Mutating a nanobody against an MPN domain protein

The starting design was a nanobody (VHH) that sat against an MPN domain-containing protein from a Deltaproteobacteria bacterium, using all three CDRs and some framework. Every structure and binding effect here was computed, not measured.

Target: MVIGIYLSTLELMRDLKISSYVLDMMLRHAEREYPNEACGIVIGPKTKRVALGVFPVKNIQDELHARDPQRYPRQAKTAYQMDPKEVKVVEKEAESKAFEPKLFYHSHPDHAVYFSDEDKAMACPWGEPSYPEVGHVVISVEQGKARAASEFYWNSMTKTFEERKLR

Starting nanobody: QVQLQESGGGLVQAGGSLRLSCTYSGQISGILAMGWFRQAPGKERETVATIFFRPGMPQYADAVKGRFTISRDNAKDTVYLEMNSLKPEDTAVYYCASLRRLDDDTFKKNWGQGTQVTVSS

This is the structural model for those sequences.
């Protein structure tokens, strides 16, 4: 009883709704990009805590690597950078609907789900989260199939990222 | 190490526009995010806008949403701040900043020297 009450209380503190349809769209995108890292943005209404519109975004890491391998030594199999032109399109779509970002997602081909110190630093580049309400979804794709996914979200009370399993 | 060179500051009338530039060089593969900050006399330095090298949309302070736009030109290794509909309260020294990875668990912020923006009423 006590343990169950405690776990239920913690679970209720994260209330962003992510439907199985939205999750599946992210998973299928991650599988299509295998063996490369996939990335994208999910948007939803400013007035509700629900993730609705999934926008896959081009990973330009290989283009950067090809242009200047000394400056951009990592390739799309192990890194990602979102195409700024496509991010701008998502911004305009969100503005037109009075929507906002709800999730940023990316995949780990042939590696486990984890939220690295680099991921945390990028979410909080100046010591505080830039998007405190946005969840970060990491998807593990093993041999072309999505095997696991978790959302990492900011807890302002503990000032840490917490994990919620999605698959 | 990342080197940051800022330009584009100056004096402008209220309602006017200005574009700041920040060119980055050096160990740029380790950059995770870049941003613009500002500091008015007697006030603490505050975040104005952030652009991420990996996830997500640019982020803006509430006071500048709809008026300022941060962008990145990968070919020129430059981050811009387009400032429109400027107000006297936008007067400040504007700083470019970068966050980069030094090693597995260590990250470092680098700062530019700052460029003065003065908005006259």
């Amino acid at each position: 009883m006590v343990i169950g009450i405690y776990l239920s209380t913690l679970e209720l503190m994260r209330d962003l709704k992510i439907s199985s349809y939205v999750l599946d769209m992210m998973l299928r995108h991650a599988e299509r990009e295998y063996p490369n890292e996939a990335c994208g943005i999910v948007i939803g209404p400013k007035t509700k805590r629900v993730a609705l519109g999934v926008f896959p975004v081009k990973n330009i890491q290989d283009e950067l690597h090809a242009r200047d391998p000394q400056r951009y030594p990592r390739q799309a199999k192990t890194a990602y950078q979102m195409d700024p032109k496509e991010v701008k399109v998502v911004e305009k779509e969100a503005e037109s609907k009075a929507f906002e970002p709800k999730l940023f997602y990316h995949s780990h081909p042939d590696h486990a789900v984890y939220f690295s110190d680099e991921d945390k630093a990028m979410a909080c580049p100046w010591g505080e989260p830039s998007y405190p309400e946005v969840g970060h979804v990491v998807i593990s794709v093993e041999q072309g199939k999505a095997r696991a996914a978790s959302e990492f979200y900011w807890n302002s009370m503990t000032k840490t990222f917490e994990e919620r399993k999605l698959r | 190490q990342v080197q940051l060179q800022e330009s584009g500051g100056g004096l402008v009338q209220a309602g006017g526009s200005l574009r700041l530039s920040c060119t980055y060089s050096g160990q740029i593969s380790g950059i995770l995010a870049m941003g613009w900050f500002r500091q008015a006399p007697g006030k603490e330095r505050e975040t104005v806008a952030t652009i991420f090298f990996r996830p997500g949309m640019p982020q803006y302070a509430d006071a500048v949403k709809g008026r300022f736009t941060i962008s990145r030109d990968n070919a020129k290794d430059t981050v811009y701040l387009e400032m429109n509909s400027l107000k006297p309260e936008d007067t400040a020294v504007y700083y470019c900043a970068s966050l980069r990875r030094l090693d597995d668990d260590t990250f470092k912020k680098n700062w530019g020297q700052g460029t003065q923006v003065t908005v006259s009423s």

Numbering runs sequentially along each chain, without an antibody scheme. CDR2 lay across target Y80, F104, M122 and Y131, CDR1 reached target R71, and CDR3 covered the target helix around E118. Binder F37, T50, A97, L99 and K109 surrounded target W126. Each step mutated the best design so far, which I call the parent.

The first step was G56->D in CDR2, and the way I see it, this was a large predicted loss for binding. The glycine had lightly touched target I41, M82, V87 and F104. The variant could not be placed reliably, but a charged side chain probably fitted badly in that tight, hydrophobic spot.

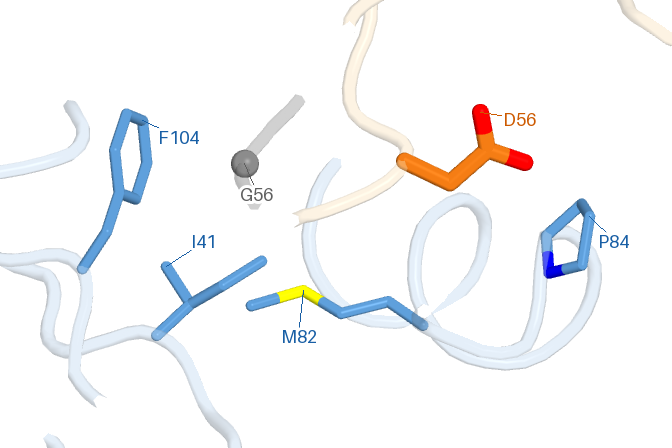
G56->D laid onto the parent's pose, with the old residue gray, the new one orange, and target I41, M82, P84 and F104 blue. Throughout, dashed lines are the polar contacts of just the one model drawn; a bond that most other predictions lack is treated as absent in the text.

With S29->G in place in CDR1, predicted binding was much stronger than for the parent. The serine had only grazed target R71 and P73, whereas the glycine made a backbone-to-backbone hydrogen bond with R71. Glycine's flexibility may have let the loops settle together. This variant became the parent.

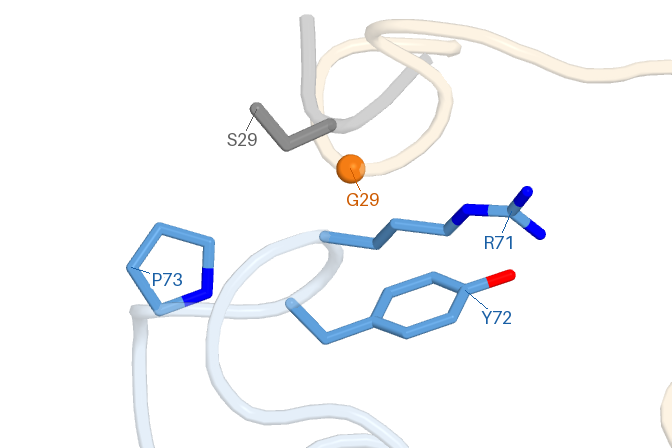
S29->G beside target R71, Y72 and P73.

The computed outcome of G56->T/S98->Q was a large loss of binding. Both positions kept only glancing contacts, T56 with target M82, V87 and F104, and Q98 in CDR3 with target W126. Elsewhere, binder G29 lost its bond to target R71. I suspect crowding at 56, though the mutations were not separated.

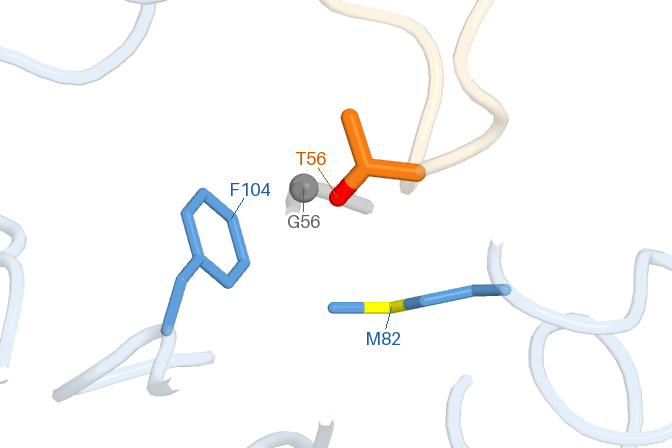
G56->T near target M82 and F104.

Against the target, the G56->S variant performed far worse than the parent in the prediction, and it had no trustworthy pose. Serine is small and uncharged, so charge alone could not explain this position. It seemed to need glycine's minimal size or its backbone angles.

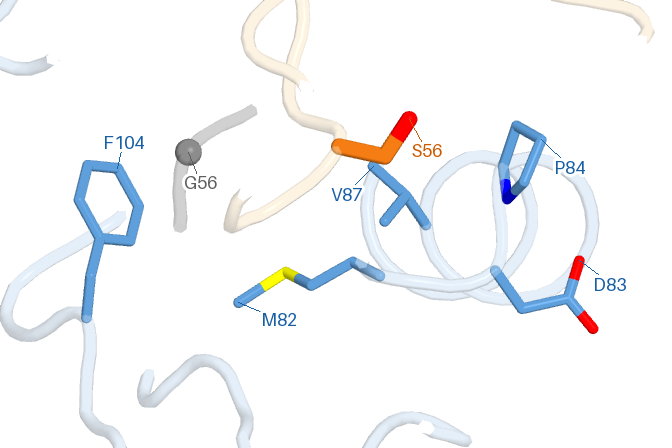
G56->S laid onto the parent's pose, near target M82, V87 and F104.

I read L32->I/T50->M as a large predicted loss. In CDR1, residue 32 traded target E118 for P125 while staying on M122. In CDR2, methionine still lay against target W126 but lacked threonine's hydrogen bond to it. Binder I28, G29 and A33 also lost contacts. Either mutation could have been responsible.

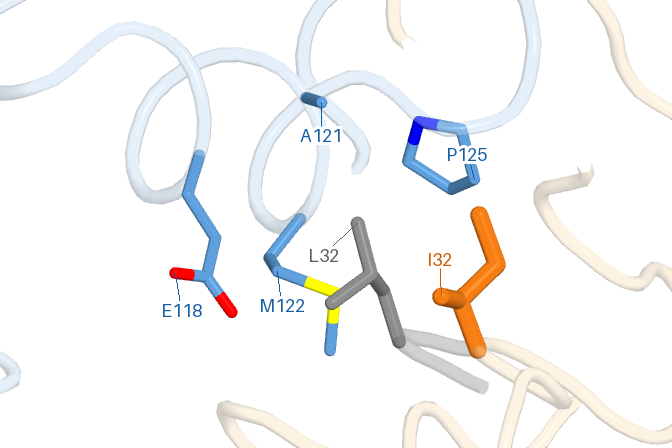
L32->I among target E118, A121, M122 and P125.

With P58->S in CDR2, modelled binding was much weaker than for the parent. Proline had rested on target E91, with its backbone hydrogen-bonded to target Y131. The variant's placement was uncertain, so I can only infer that the ring had held the loop in shape.

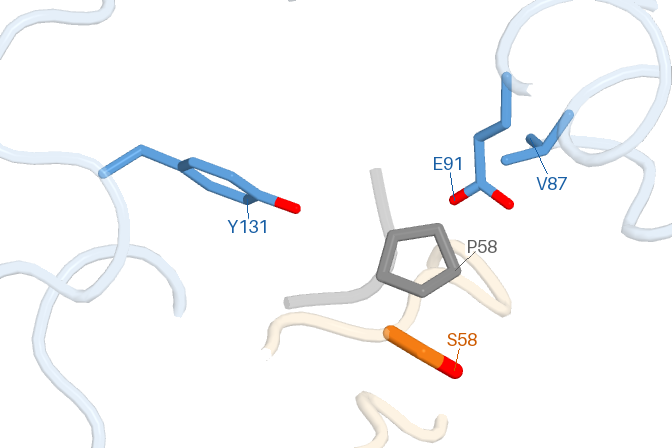
P58->S near target V87, E91 and Y131.

The outcome of M34->F in CDR1 was a steep drop in predicted binding. Both side chains merely brushed target W126, but binder A33 came off target P125, and binder P55 off target Y80. The stiffer, bulkier ring may have displaced the loops from within.

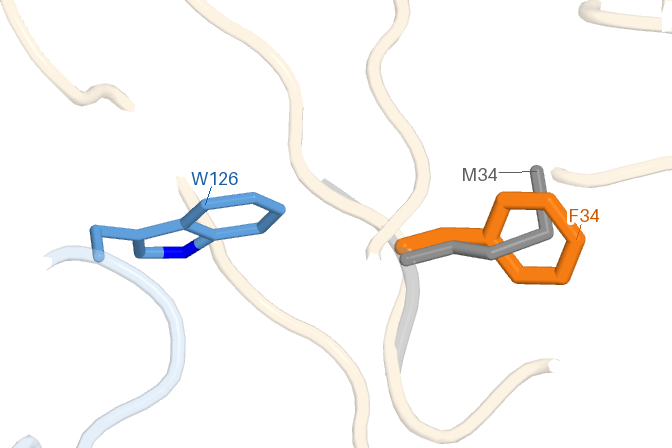
M34->F with target W126.

The L99->F variant was predicted to perform on par with the parent. Phenylalanine at this CDR3 position met target A121, P125 and W126 just as leucine had, so the patch apparently accepted either hydrophobic side chain. Leucine stayed.

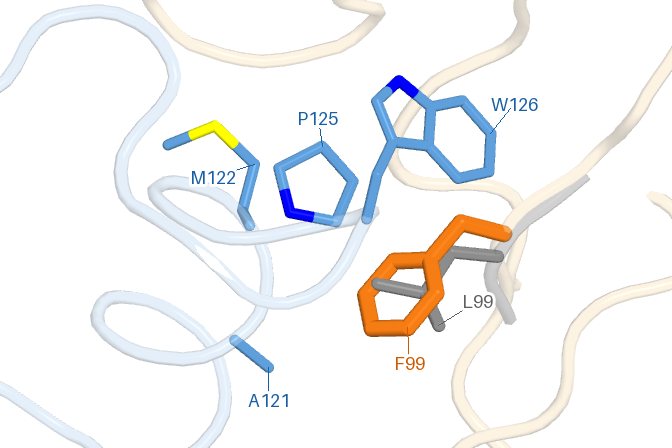
L99->F beside target A121, M122, P125 and W126.

To my eye, D105->S in CDR3 was a non-event for predicted binding. It replaced a like-charge approach to target D117 with a hydrogen bond. However, binder F53 lost its backbone bond to target M82, and the framework came off target P84, perhaps cancelling the benefit. The mutation was not kept.

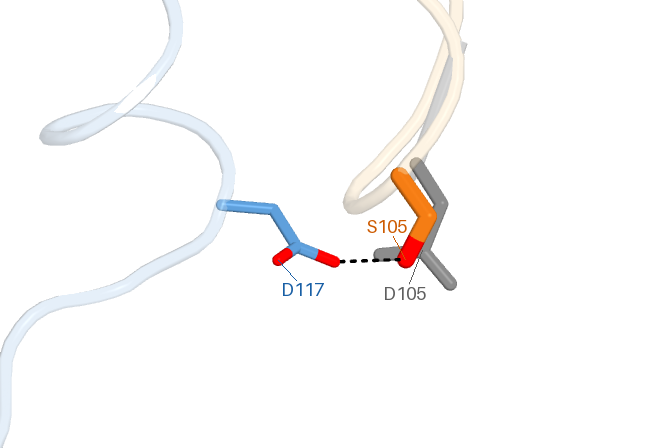
D105->S beside target D117.

With P58->A in place, computed binding was far weaker than for the parent, and no reliable pose emerged. A nonpolar replacement thus fared like serine, suggesting that proline's ring was what mattered beside target E91 and Y131.

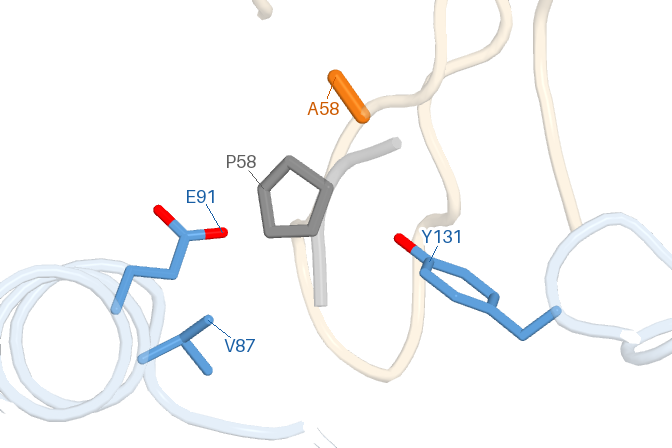
P58->A near target V87, E91 and Y131.

The predicted outcome of R54->G in CDR2 was a gain in binding. Arginine had formed a salt bridge with target E118 and leaned on Y80 and M122, but it also sat near the target's positive R74. Glycine only skimmed the surface, while binder M57 picked up target I41. Relief of repulsion or crowding plausibly outweighed the lost bridge. This became the parent, carrying G29 and G54.

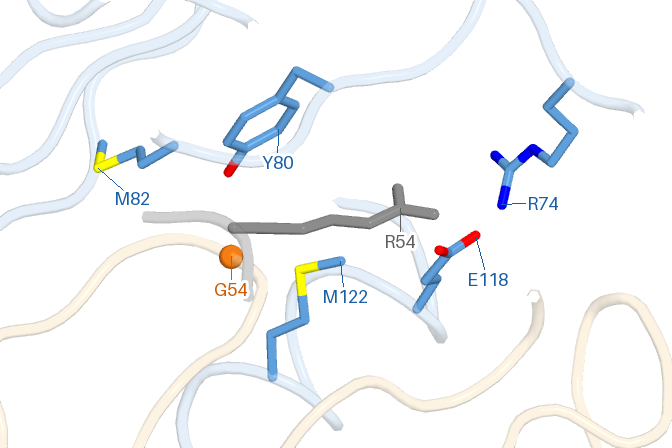
R54->G among target R74, Y80, M82, E118 and M122.

The S98->V variant came out level with the parent in predicted binding and was not kept. Valine, like serine, hardly reached target W126, and no other contacts changed. That tolerance was weak evidence that T56 had caused the earlier paired loss.

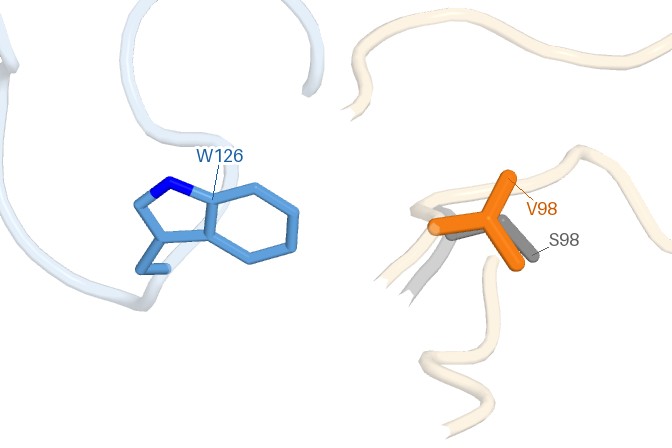
S98->V with target W126.

As I see it, G29->F was a large loss for computed binding. Glycine had bonded to the backbone of target R71, while the variant could not be positioned with confidence. An aromatic ring was probably too bulky where the loops ran so close.

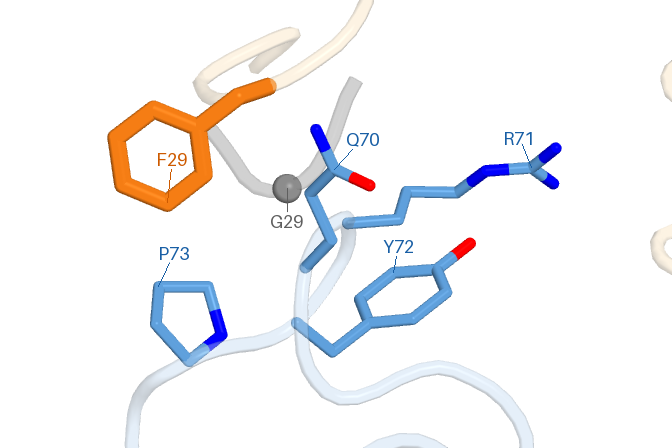
G29->F beside target Q70, R71, Y72 and P73.

With F53->L in CDR2, predicted binding was weaker than for the parent. Leucine preserved both the packing against target Q81 and the backbone bond with target M82, so the contacts did not explain the drop.

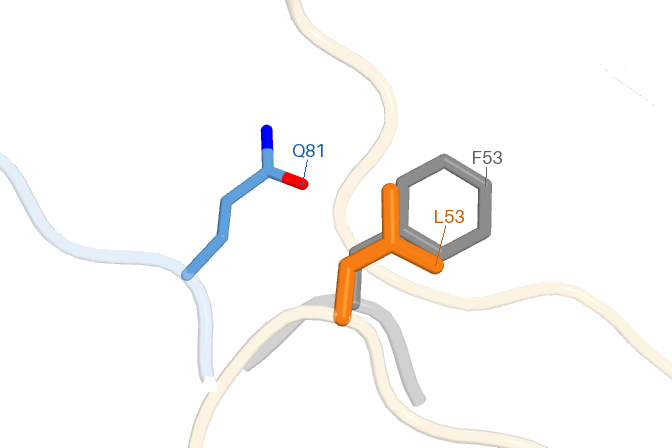
F53->L with target Q81.

The outcome of I28->Y in CDR1 was no real change in modelled binding, and isoleucine stayed. Tyrosine lay against the same target residues, R71 and Y72. R71 lost its backbone bond to binder G29 and its salt bridge to binder D77, which hinted that G29's benefit went beyond that hydrogen bond.

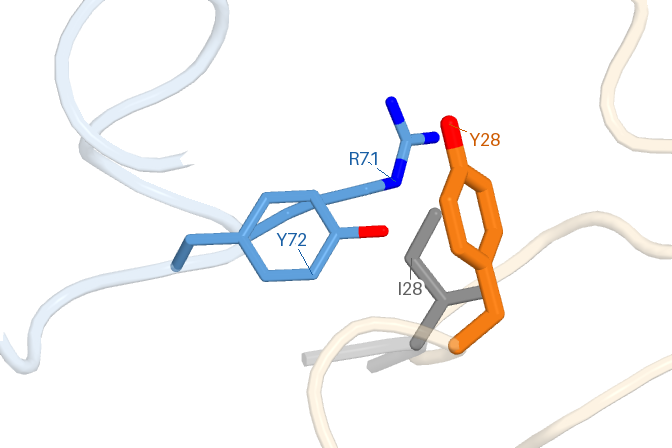
I28->Y beside target R71 and Y72.

Against the target, the P55->I/D105->T variant was predicted to perform better than the parent, and both mutations were kept. In CDR2, isoleucine retained target Y80 and F104, left M122, and reached M82 and Y105, while binder G54 gained a backbone bond with target M82. Threonine removed the negative charge near target D117. Fuller hydrophobic packing seems the likelier cause, since D105->S had been neutral, but neither mutation was tried alone.

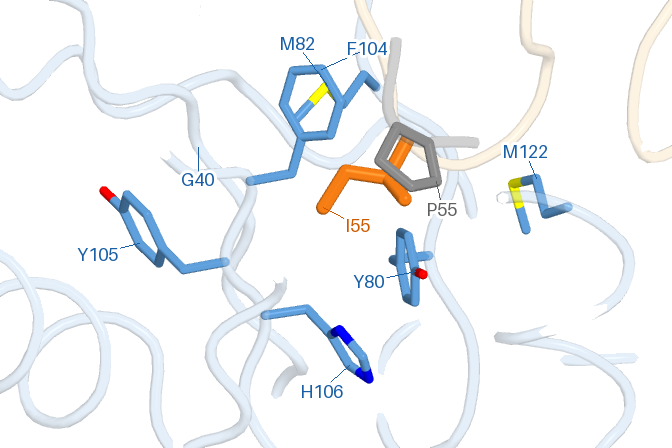
P55->I among target Y80, M82, F104, Y105 and M122.

The best design overall carried S29->G/R54->G/P55->I/D105->T. It was predicted to bind far better than the start, with a confidently modelled interface.

Final nanobody: QVQLQESGGGLVQAGGSLRLSCTYSGQIGGILAMGWFRQAPGKERETVATIFFGIGMPQYADAVKGRFTISRDNAKDTVYLEMNSLKPEDTAVYYCASLRRLDDTTFKKNWGQGTQVTVSS

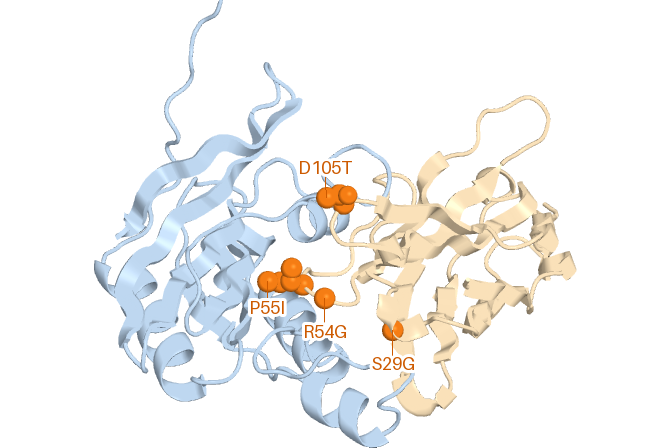
The whole final complex, with the target pale blue, the binder pale orange and the mutated side chains as orange spheres.

For this target, the predictions favored a CDR2 that brought hydrophobic side chains and bare backbone close to the surface. That meant binder F52 on target M122 and P125, phenylalanine at 53, glycine at 54 against target M82, isoleucine at 55 on target Y80 and F104, and methionine at 57 on target I41 and Y131. They also favored glycine at binder 29 beside target R71. The pocket around target W126 persisted, including binder T50's hydrogen bond, as did the salt bridge from binder R101 to target E118. Binder positions 28, 98, 99 and 105 tolerated some variation. The changes to avoid were any side chain at 56, bulk at 29 or 34, replacing P58, and the L32->I/T50->M pair.